Scientist: How does the starting design sit on its target? It is a 66-residue minibinder against transcription initiation factor IIB from Halococcus morrhuae, possibly a single domain of it.

Target: MAEALDVLETIAKRLDLGREAREQTVEVYVEAALSNLPDGRSTELTVAAAIVHGTRASGEPRPSGCIAESAAVEADSLHRVSNFLSRELDRPVVFCPPEDYLEYLSGELQLDTSTVAGAEQMLGAIDGSVLAGKDPVGFAGAALYLAAGGEVTQREIARITGITTETLRVRVRDCRTAEEVS

Starting binder: MELIPVKKNKKGEHAMILKDDDGDIKKAFIISDDLDKVKQPANDNSGEIEFSDFTEEEKKLIRKAL

In silico complex, binder last:
């Protein structure tokens, strides 16, 4: 556990996790360990998967690409282990709406509170049918891009979030369309 | 200092978290009912830890939770 707590501390600092997100992460991790679920997996991968669960449960989500990068693990492996923990612990990964990503992303992009407020308004205009089944990070990034008024590029947002520029372009179009019909 | 029992399995093992007075996590571990086995979960090379390695205050909290 000392190794796992050291790994968590390192990743949590990189992701700027608050106390509640860290607590939820450790709870998931020790529950997984109680069931011998880390068996054979790297400590970094198991801790990263617990961070997916803990950050979502605390309402302080981070893009999964950011978690994978901070833990130096493959994103596909992170997805698989996160889903494995969800099934084995009977603990579904909590859904976080795009708005929950704005504080972290705005800090990473050095955007001010007026930009965040504008992004929140844009996200509020998007119909649930447009959002359904799609990664909320793409919508969060698109809303910040549009609200920032040229302060950041789509490429910068894609780099920070880990989503593709193609996906981001589509999400930007979705946000523009929603604003026009509102 | 606060001890948080997280979960117990059918084998009599308990997952627990110790928080310091500031609310930061100090330790996380698995301990058996009889206090004979303590694990700090890690991938392969978990350092061995024994119940005797806890401070007297920690031991008191653990015994109370069991």
């Amino acid at each position: 556990m000392a190794e796992a707590l050291d790994v968590l501390e390192t990743i949590a600092k990189r992701l700027d996790l608050g106390r509640e997100a860290r607590e939820q992460t450790v709870e998931v991790y020790v529950e997984a360990a109680l069931s011998n679920l880390p068996d054979g997996r790297s400590t970094e991968l198991t801790v990263a998967a617990a961070i997916v669960h803990g950050t979502r449960a605390s309402g302080e989500p981070r893009p999964s690409g950011c978690i994978a990068e901070s833990a130096a693990v493959e994103a596909d492996s992170l997805h698989r282990v996160s889903n494995f923990l969800s099934r084995e612990l009977d603990r579904p990964v909590v859904f976080c709406p795009p708005e929950d990503y704005l504080e972290y992303l705005s800090g990473e992009l050095q955007l001010d509170t007026s930009t965040v407020a504008g992004a929140e308004q844009m996200l509020g205009a998007i119909d649930g049918s447009v959002l359904a089944g799609k990664d909320p990070v793409g919508f969060a990034g698109a809303a910040l891009y549009l609200a920032a008024g040229g302060e950041v590029t789509q490429r910068e947002i894609a780099r920070i979030t880990g989503i593709t520029t193609e996906t981001l372009r589509v999400r930007v179009r979705d946000c523009r369309t929603a604003e026009e019909v509102s | 200092m606060e001890l948080i029992p997280v979960k117990k399995n059918k084998k009599g093992e308990h997952a627990m978290i110790l928080k310091d007075d500031d609310g930061d996590i100090k330790k996380a571990f698995i301990i058996s009912d009889d206090l004979d086995k303590v694990k700090q979960p890690a991938n392969d090379n978990s350092g061995e830890i024994e119940f005797s390695d806890f401070t007297e205050e920690e031991k008191k909290l653990i015994r109370k939770a069991l």

Colleague: All structures and binding outcomes here are computed, not measured. The binder lays its strands against a helical face, with V6, A15, I17, I25 and I30 covering a nonpolar patch that includes the target's V26, V30 and L34. Binder K7, K19 and D24 form salt bridges with target E31, E23 and R19, respectively. A binder loop carrying Q40 and P41 meets the target's M1.

Scientist: The first trial makes the substitutions N9E, E13L and I25Q. Is predicted binding up, down or flat?

Colleague: Down, a long way. Binder N9 lies against target L34, which E13 only grazes, while I25 nestles among target L5, E23 and V26. The variant cannot be placed reliably, so its contacts are unknown. A polar glutamine may suit those mostly nonpolar surroundings poorly, but any of the three could be responsible.

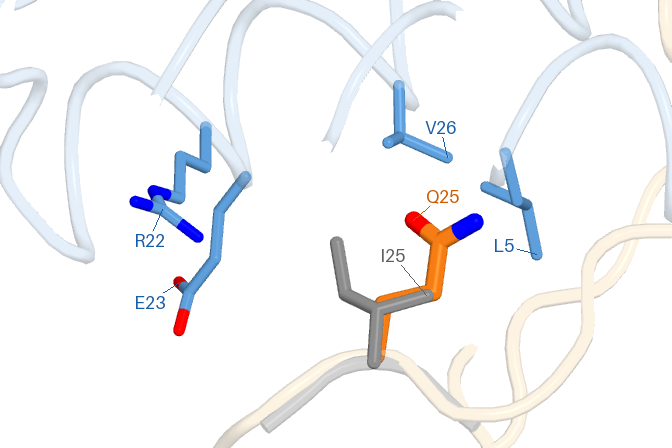
I25Q near target L5, R22, E23 and V26, with the variant laid onto the earlier pose, the old side chain gray, the new one orange and target residues blue. The close-ups each come from a single predicted structure, whose polar contacts are dashed; only those that persist from model to model count as bonds in the text.

Scientist: Is the modelled effect of K19H with A28L positive, negative or null?

Colleague: Strongly negative, with no dependable pose. Histidine is shorter than lysine and mostly uncharged, so it would probably lose the salt bridge from binder K19 to target E23. Leucine may also be too bulky where binder A28 touches target M1.

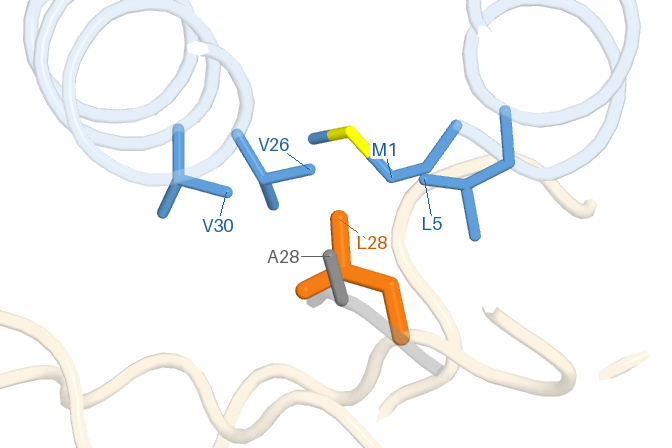
A28L with target M1, L5, V26 and V30.

Scientist: Would P41N and N43P be a step backward?

Colleague: Yes, predicted binding worsens sharply. Binder P41 touches target M1, Y29 and A33 and shares a backbone hydrogen bond with M1. Binder N43 bonds to the backbone of target R41. The variant's position is uncertain, but moving a proline changes which shapes a loop can adopt, and could disturb both sets of contacts.

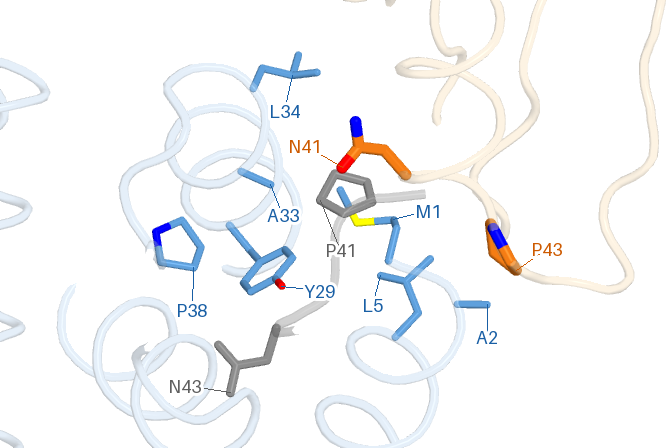
P41N and N43P amid target residues including M1, Y29 and A33.

Scientist: Do V6A, N9D and F29E reduce the expected affinity?

Colleague: Yes, it seems to fall steeply, and no clear binding mode emerges. Alanine offers less surface than binder V6 to target V30, and aspartate brings a charge to where N9 meets target L34. Binder F29 hardly reaches target M1, so any harm from that substitution might come through the binder's own fold.

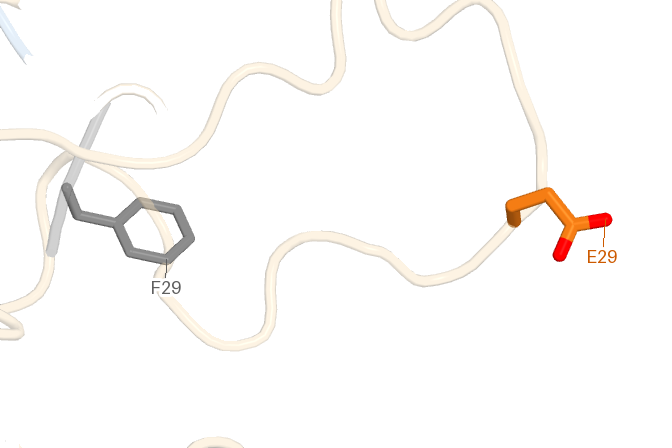
F29E, with the variant laid onto the earlier pose and no target residue close enough to draw.

Scientist: Up, down or flat for I25A with I30Q?

Colleague: Far down in the prediction, without a trustworthy pose. Binder I25 covers target L5 and V26, and I30 covers target A33 and L34. Shrinking one and making the other polar plausibly weakens both ends of the nonpolar contact.

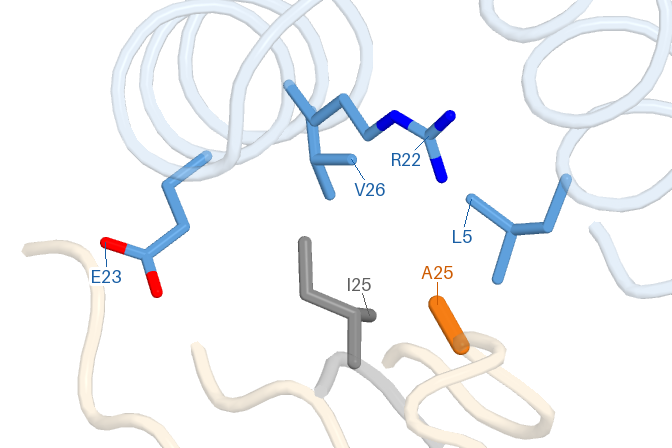
I25A beside target L5, R22, E23 and V26.

Scientist: And I25F with N43H: positive, negative or null?

Colleague: The computed effect is heavily negative, and the placement is again unresolved. Phenylalanine stays nonpolar, but its flat ring may not fit where binder I25 meets target L5, E23 and V26. Histidine could also lose binder N43's bond to the target R41 backbone. Polar, smaller and larger replacements of I25 all fare badly, which suggests a need for isoleucine's shape, though none is tested alone.

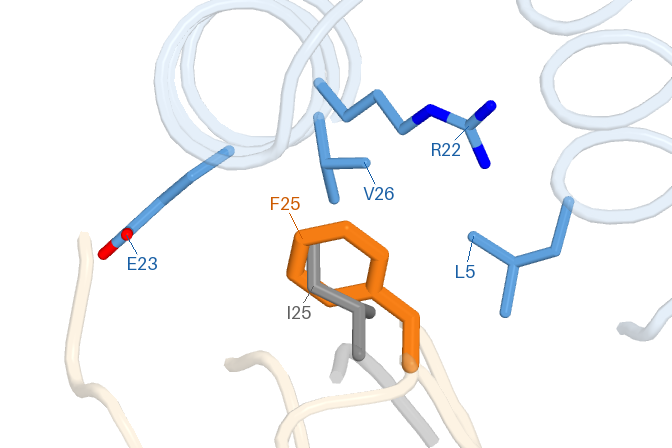
I25F beside target L5, R22, E23 and V26.

Scientist: Would I30Y and P41F set the binder back?

Colleague: Yes, badly, by the prediction. Both put aromatic rings where more compact side chains touch the target: binder I30 at A33 and L34, and binder P41 at M1, Y29 and A33. Crowding around target A33 is conceivable, but there is no reliable pose to confirm it.

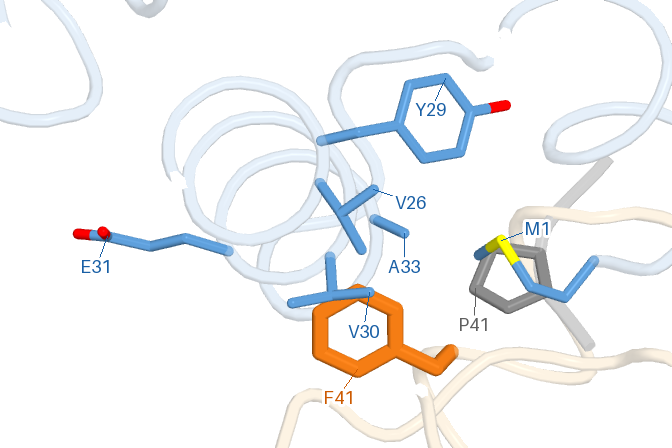
P41F near target M1, Y29, V30 and A33, with the variant laid onto the earlier pose.

Scientist: Does the trial with K7Y, D24N and K26R lower affinity?

Colleague: Yes, predicted affinity drops greatly, and the binder finds no definite seat. The salt bridges from binder K7 to target E31 and from binder D24 to target R19 both need charges that this variant removes. That seems a likelier cause than K26R, which keeps its charge at a position only brushing target L5.

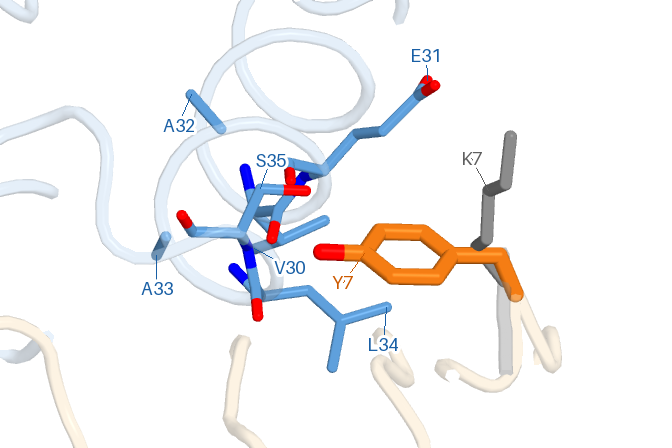
K7Y near target V30, E31 and L34, with the variant laid onto the earlier pose.

Scientist: Which way does binding move with N9F and I30N?

Colleague: Sharply down in the model, leaving the new contacts unknown. Binder N9 and I30 both rest on target L34. Asparagine gives up I30's hydrophobic surface, and a ring at position 9 apparently does not compensate, or does harm of its own.

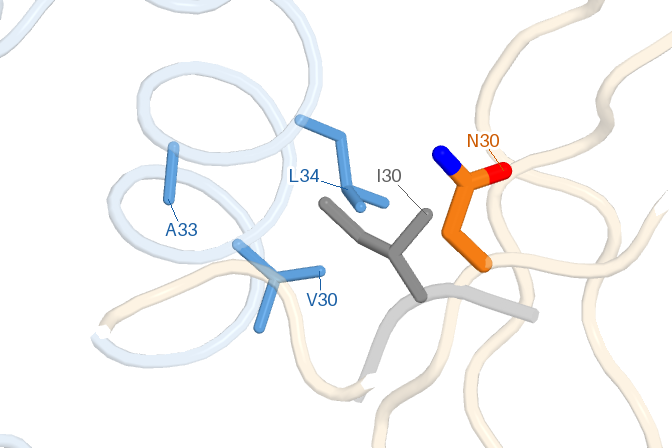
I30N facing target V30, A33 and L34.

Scientist: Is the effect of I17F with A28S positive, negative or null?

Colleague: Very negative, as computed, with no convincing placement. Binder I17 sits centrally, against target V26, E27 and V30, where a rigid ring might hold the strand away from the helix. Serine also adds polarity where binder A28 meets target M1.

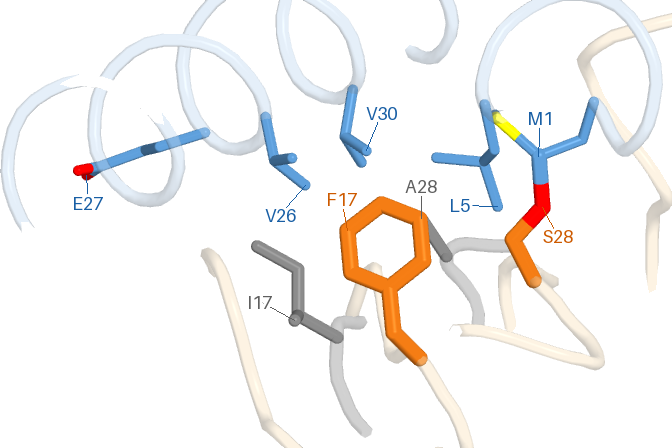
I17F and A28S with target M1, L5, V26, E27 and V30.

Scientist: Would I4K and K39R be a step backward?

Colleague: No, a predicted step forward, and this becomes the baseline. Neither original binder residue has a lasting target contact. Now K4 forms salt bridges with target E23 and E27, and R39 hydrogen-bonds to the backbone of target A33, although binder Q40 loses its backbone bond with target M1. A positive charge beside that acidic stretch of helix makes chemical sense, but the gain belongs to the pair.

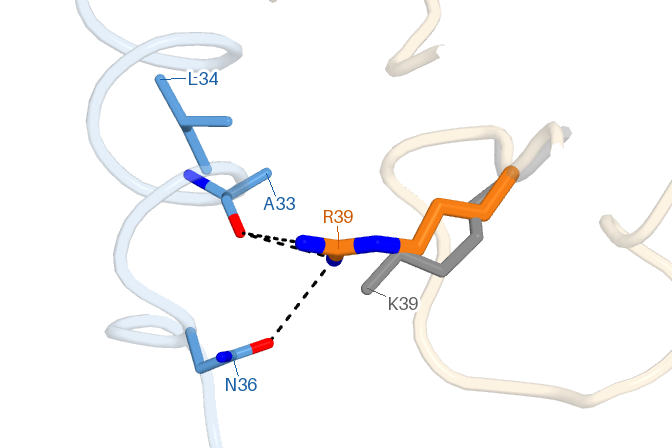
K39R near target A33, L34 and N36.

Scientist: On that baseline, do V6A and K19E reduce affinity?

Colleague: Yes, the expected loss is large, and the pose becomes uncertain. Binder V6 now touches target E27 as well as V30, and alanine would cover less of them. Glutamate in place of binder K19 would face target E23 with a like charge, probably turning attraction into repulsion.

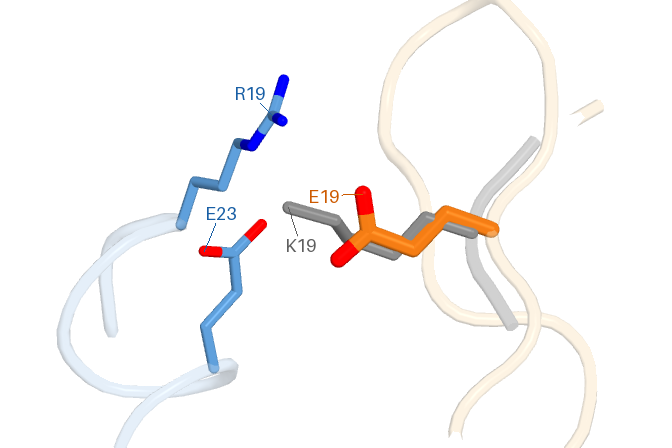
K19E with target R19 and E23.

Scientist: Up, down or flat with V6I and P41K?

Colleague: Predicted binding is far down, with no firm pose. Isoleucine adds just one carbon where binder V6 meets target E27 and V30, though even that might crowd them. Lysine is the more drastic change, replacing the rigid binder P41, which rests on target Y29 and A33, with a flexible, charged chain.

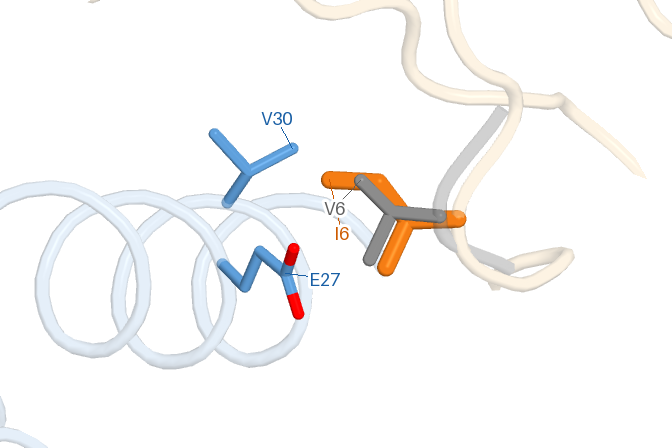
V6I next to target E27 and V30.

Scientist: What about M16F with D44W: positive, negative or null?

Colleague: Positive in the model, so both join the baseline. Binder position 16 makes no steady target contact before or after. D44 makes none either, but W44 lies against target A4, L5, V26 and Y29, and its backbone hydrogen-bonds to those of A4 and L5. The large ring seems well suited to this nonpolar site, though a contribution from F16 through the fold is possible.

The binder also shifts. Its P41 gains contact with target V30, and its A42 and N43 make backbone bonds to target Y29 and A4, respectively. Meanwhile binder V6 and A15 come away from target V30, and I30 from target A33.

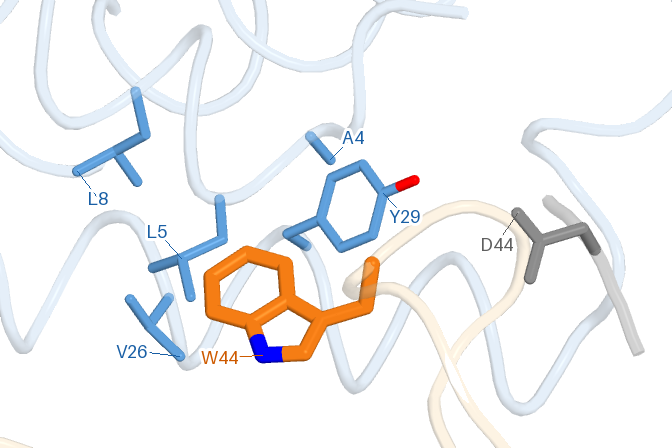
D44W among target A4, L5, L8, V26 and Y29, with the old binder laid onto the new pose.

Scientist: Would A15R with A28L be a step backward from there?

Colleague: Yes, modelled binding worsens greatly, and no pose is well supported. Binder A15 only skims target V30 and L34, and A28 only skims target V26 and V30. Light contact need not mean spare room, and these larger side chains may wedge the surfaces apart. Both trials containing A28L fare poorly, each with another substitution alongside.

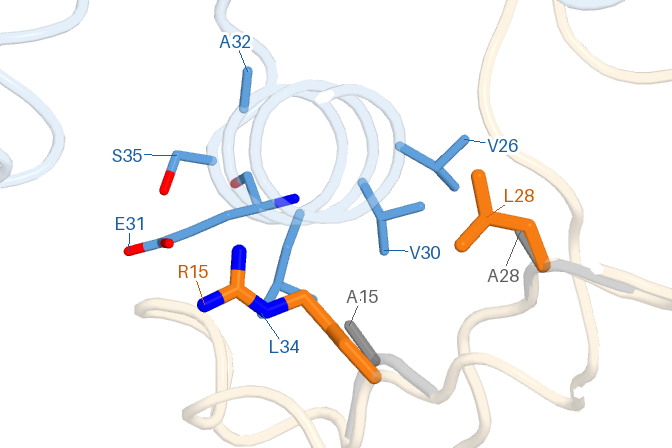
A15R and A28L near target V26, V30, E31 and L34, with the variant laid onto the earlier pose.

Scientist: Do R39I and S46T reduce affinity?

Colleague: Yes, predicted affinity decreases, so the baseline stays. Binder R39 by now has only marginal contact with target A33, and S46 makes a backbone hydrogen bond to target E3. Neither replacement keeps a steady contact. Binder N43 and W44 lose their backbone bonds with target A4, and P41 leaves target Y29. Binder V6 and A15 regain target V30, and I30 regains target A33, which suggests that those strand contacts cannot make up for a looser loop.

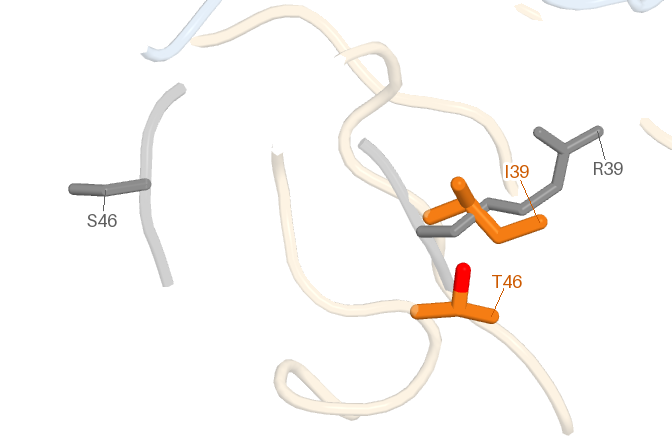
S46T and R39I, with the old binder laid onto the new pose and no target residue close enough to draw.

Scientist: Is binding up, down or flat with L35G, N45L and E50S?

Colleague: Up, by the prediction, and all three are kept. Binder position 45 touches target L5 before and after, but leucine offers it a hydrophobic partner that asparagine does not. Binder positions 35 and 50 have no persistent target contact in either form, so contacts cannot explain any part they play. Elsewhere, binder N9 gains a hydrogen bond to the backbone of target L34.

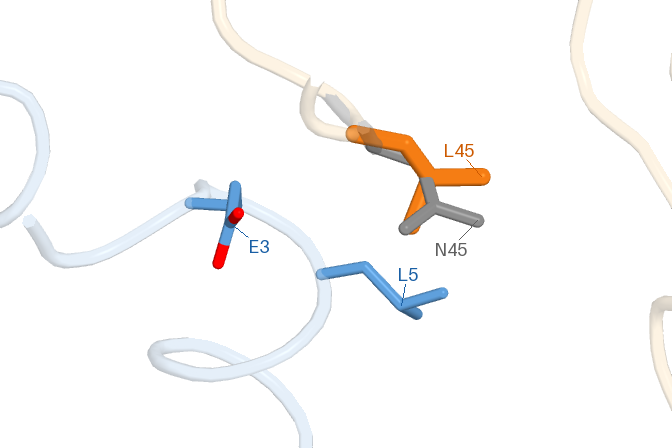
N45L beside target E3 and L5.

Scientist: Which design is best overall?

Colleague: That one, carrying I4K, M16F, L35G, K39R, D44W, N45L and E50S. It is predicted to bind far better than the start, with a confidently modelled interface.

Final binder: MELKPVKKNKKGEHAFILKDDDGDIKKAFIISDDGDKVRQPANWLSGEISFSDFTEEEKKLIRKAL

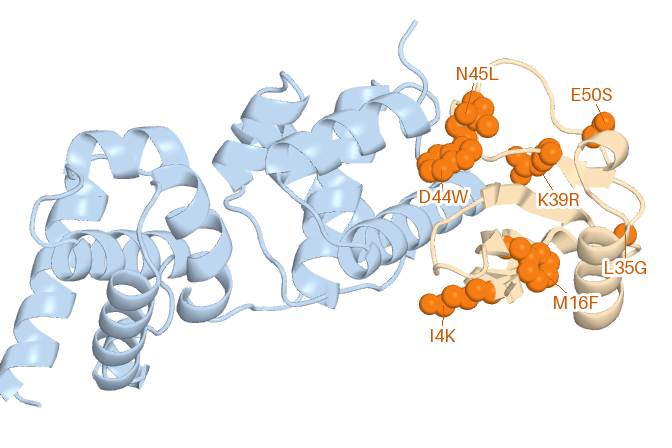
The whole final complex, with the target pale blue, the binder pale orange and side chains that differ from the start as orange spheres.

Scientist: So what does this target want from a binder?

Colleague: The predictions favor a large aromatic side chain at binder position 44, where tryptophan contacts target A4, L5, L8, V26 and Y29, with a leucine at 45 against target L5. The surrounding loop keeps P41 on target Y29 and V30, backbone bonds from positions 42 to 44, and S46 bonded to target E3. Along the helix they favor compact nonpolar residues at binder V6, A15, I17, I25 and I30, with N9 bonding to the target L34 backbone. Around these go complementary charges: binder K4, K7 and K19 for the target's E23, E27 and E31, and binder D24 for target R19.

They disfavor removing or reversing those charges, replacing P41, enlarging A15 or A28, and swapping the interface isoleucines for polar or aromatic residues. Since every trial combines substitutions, each of these preferences is an inference from grouped changes.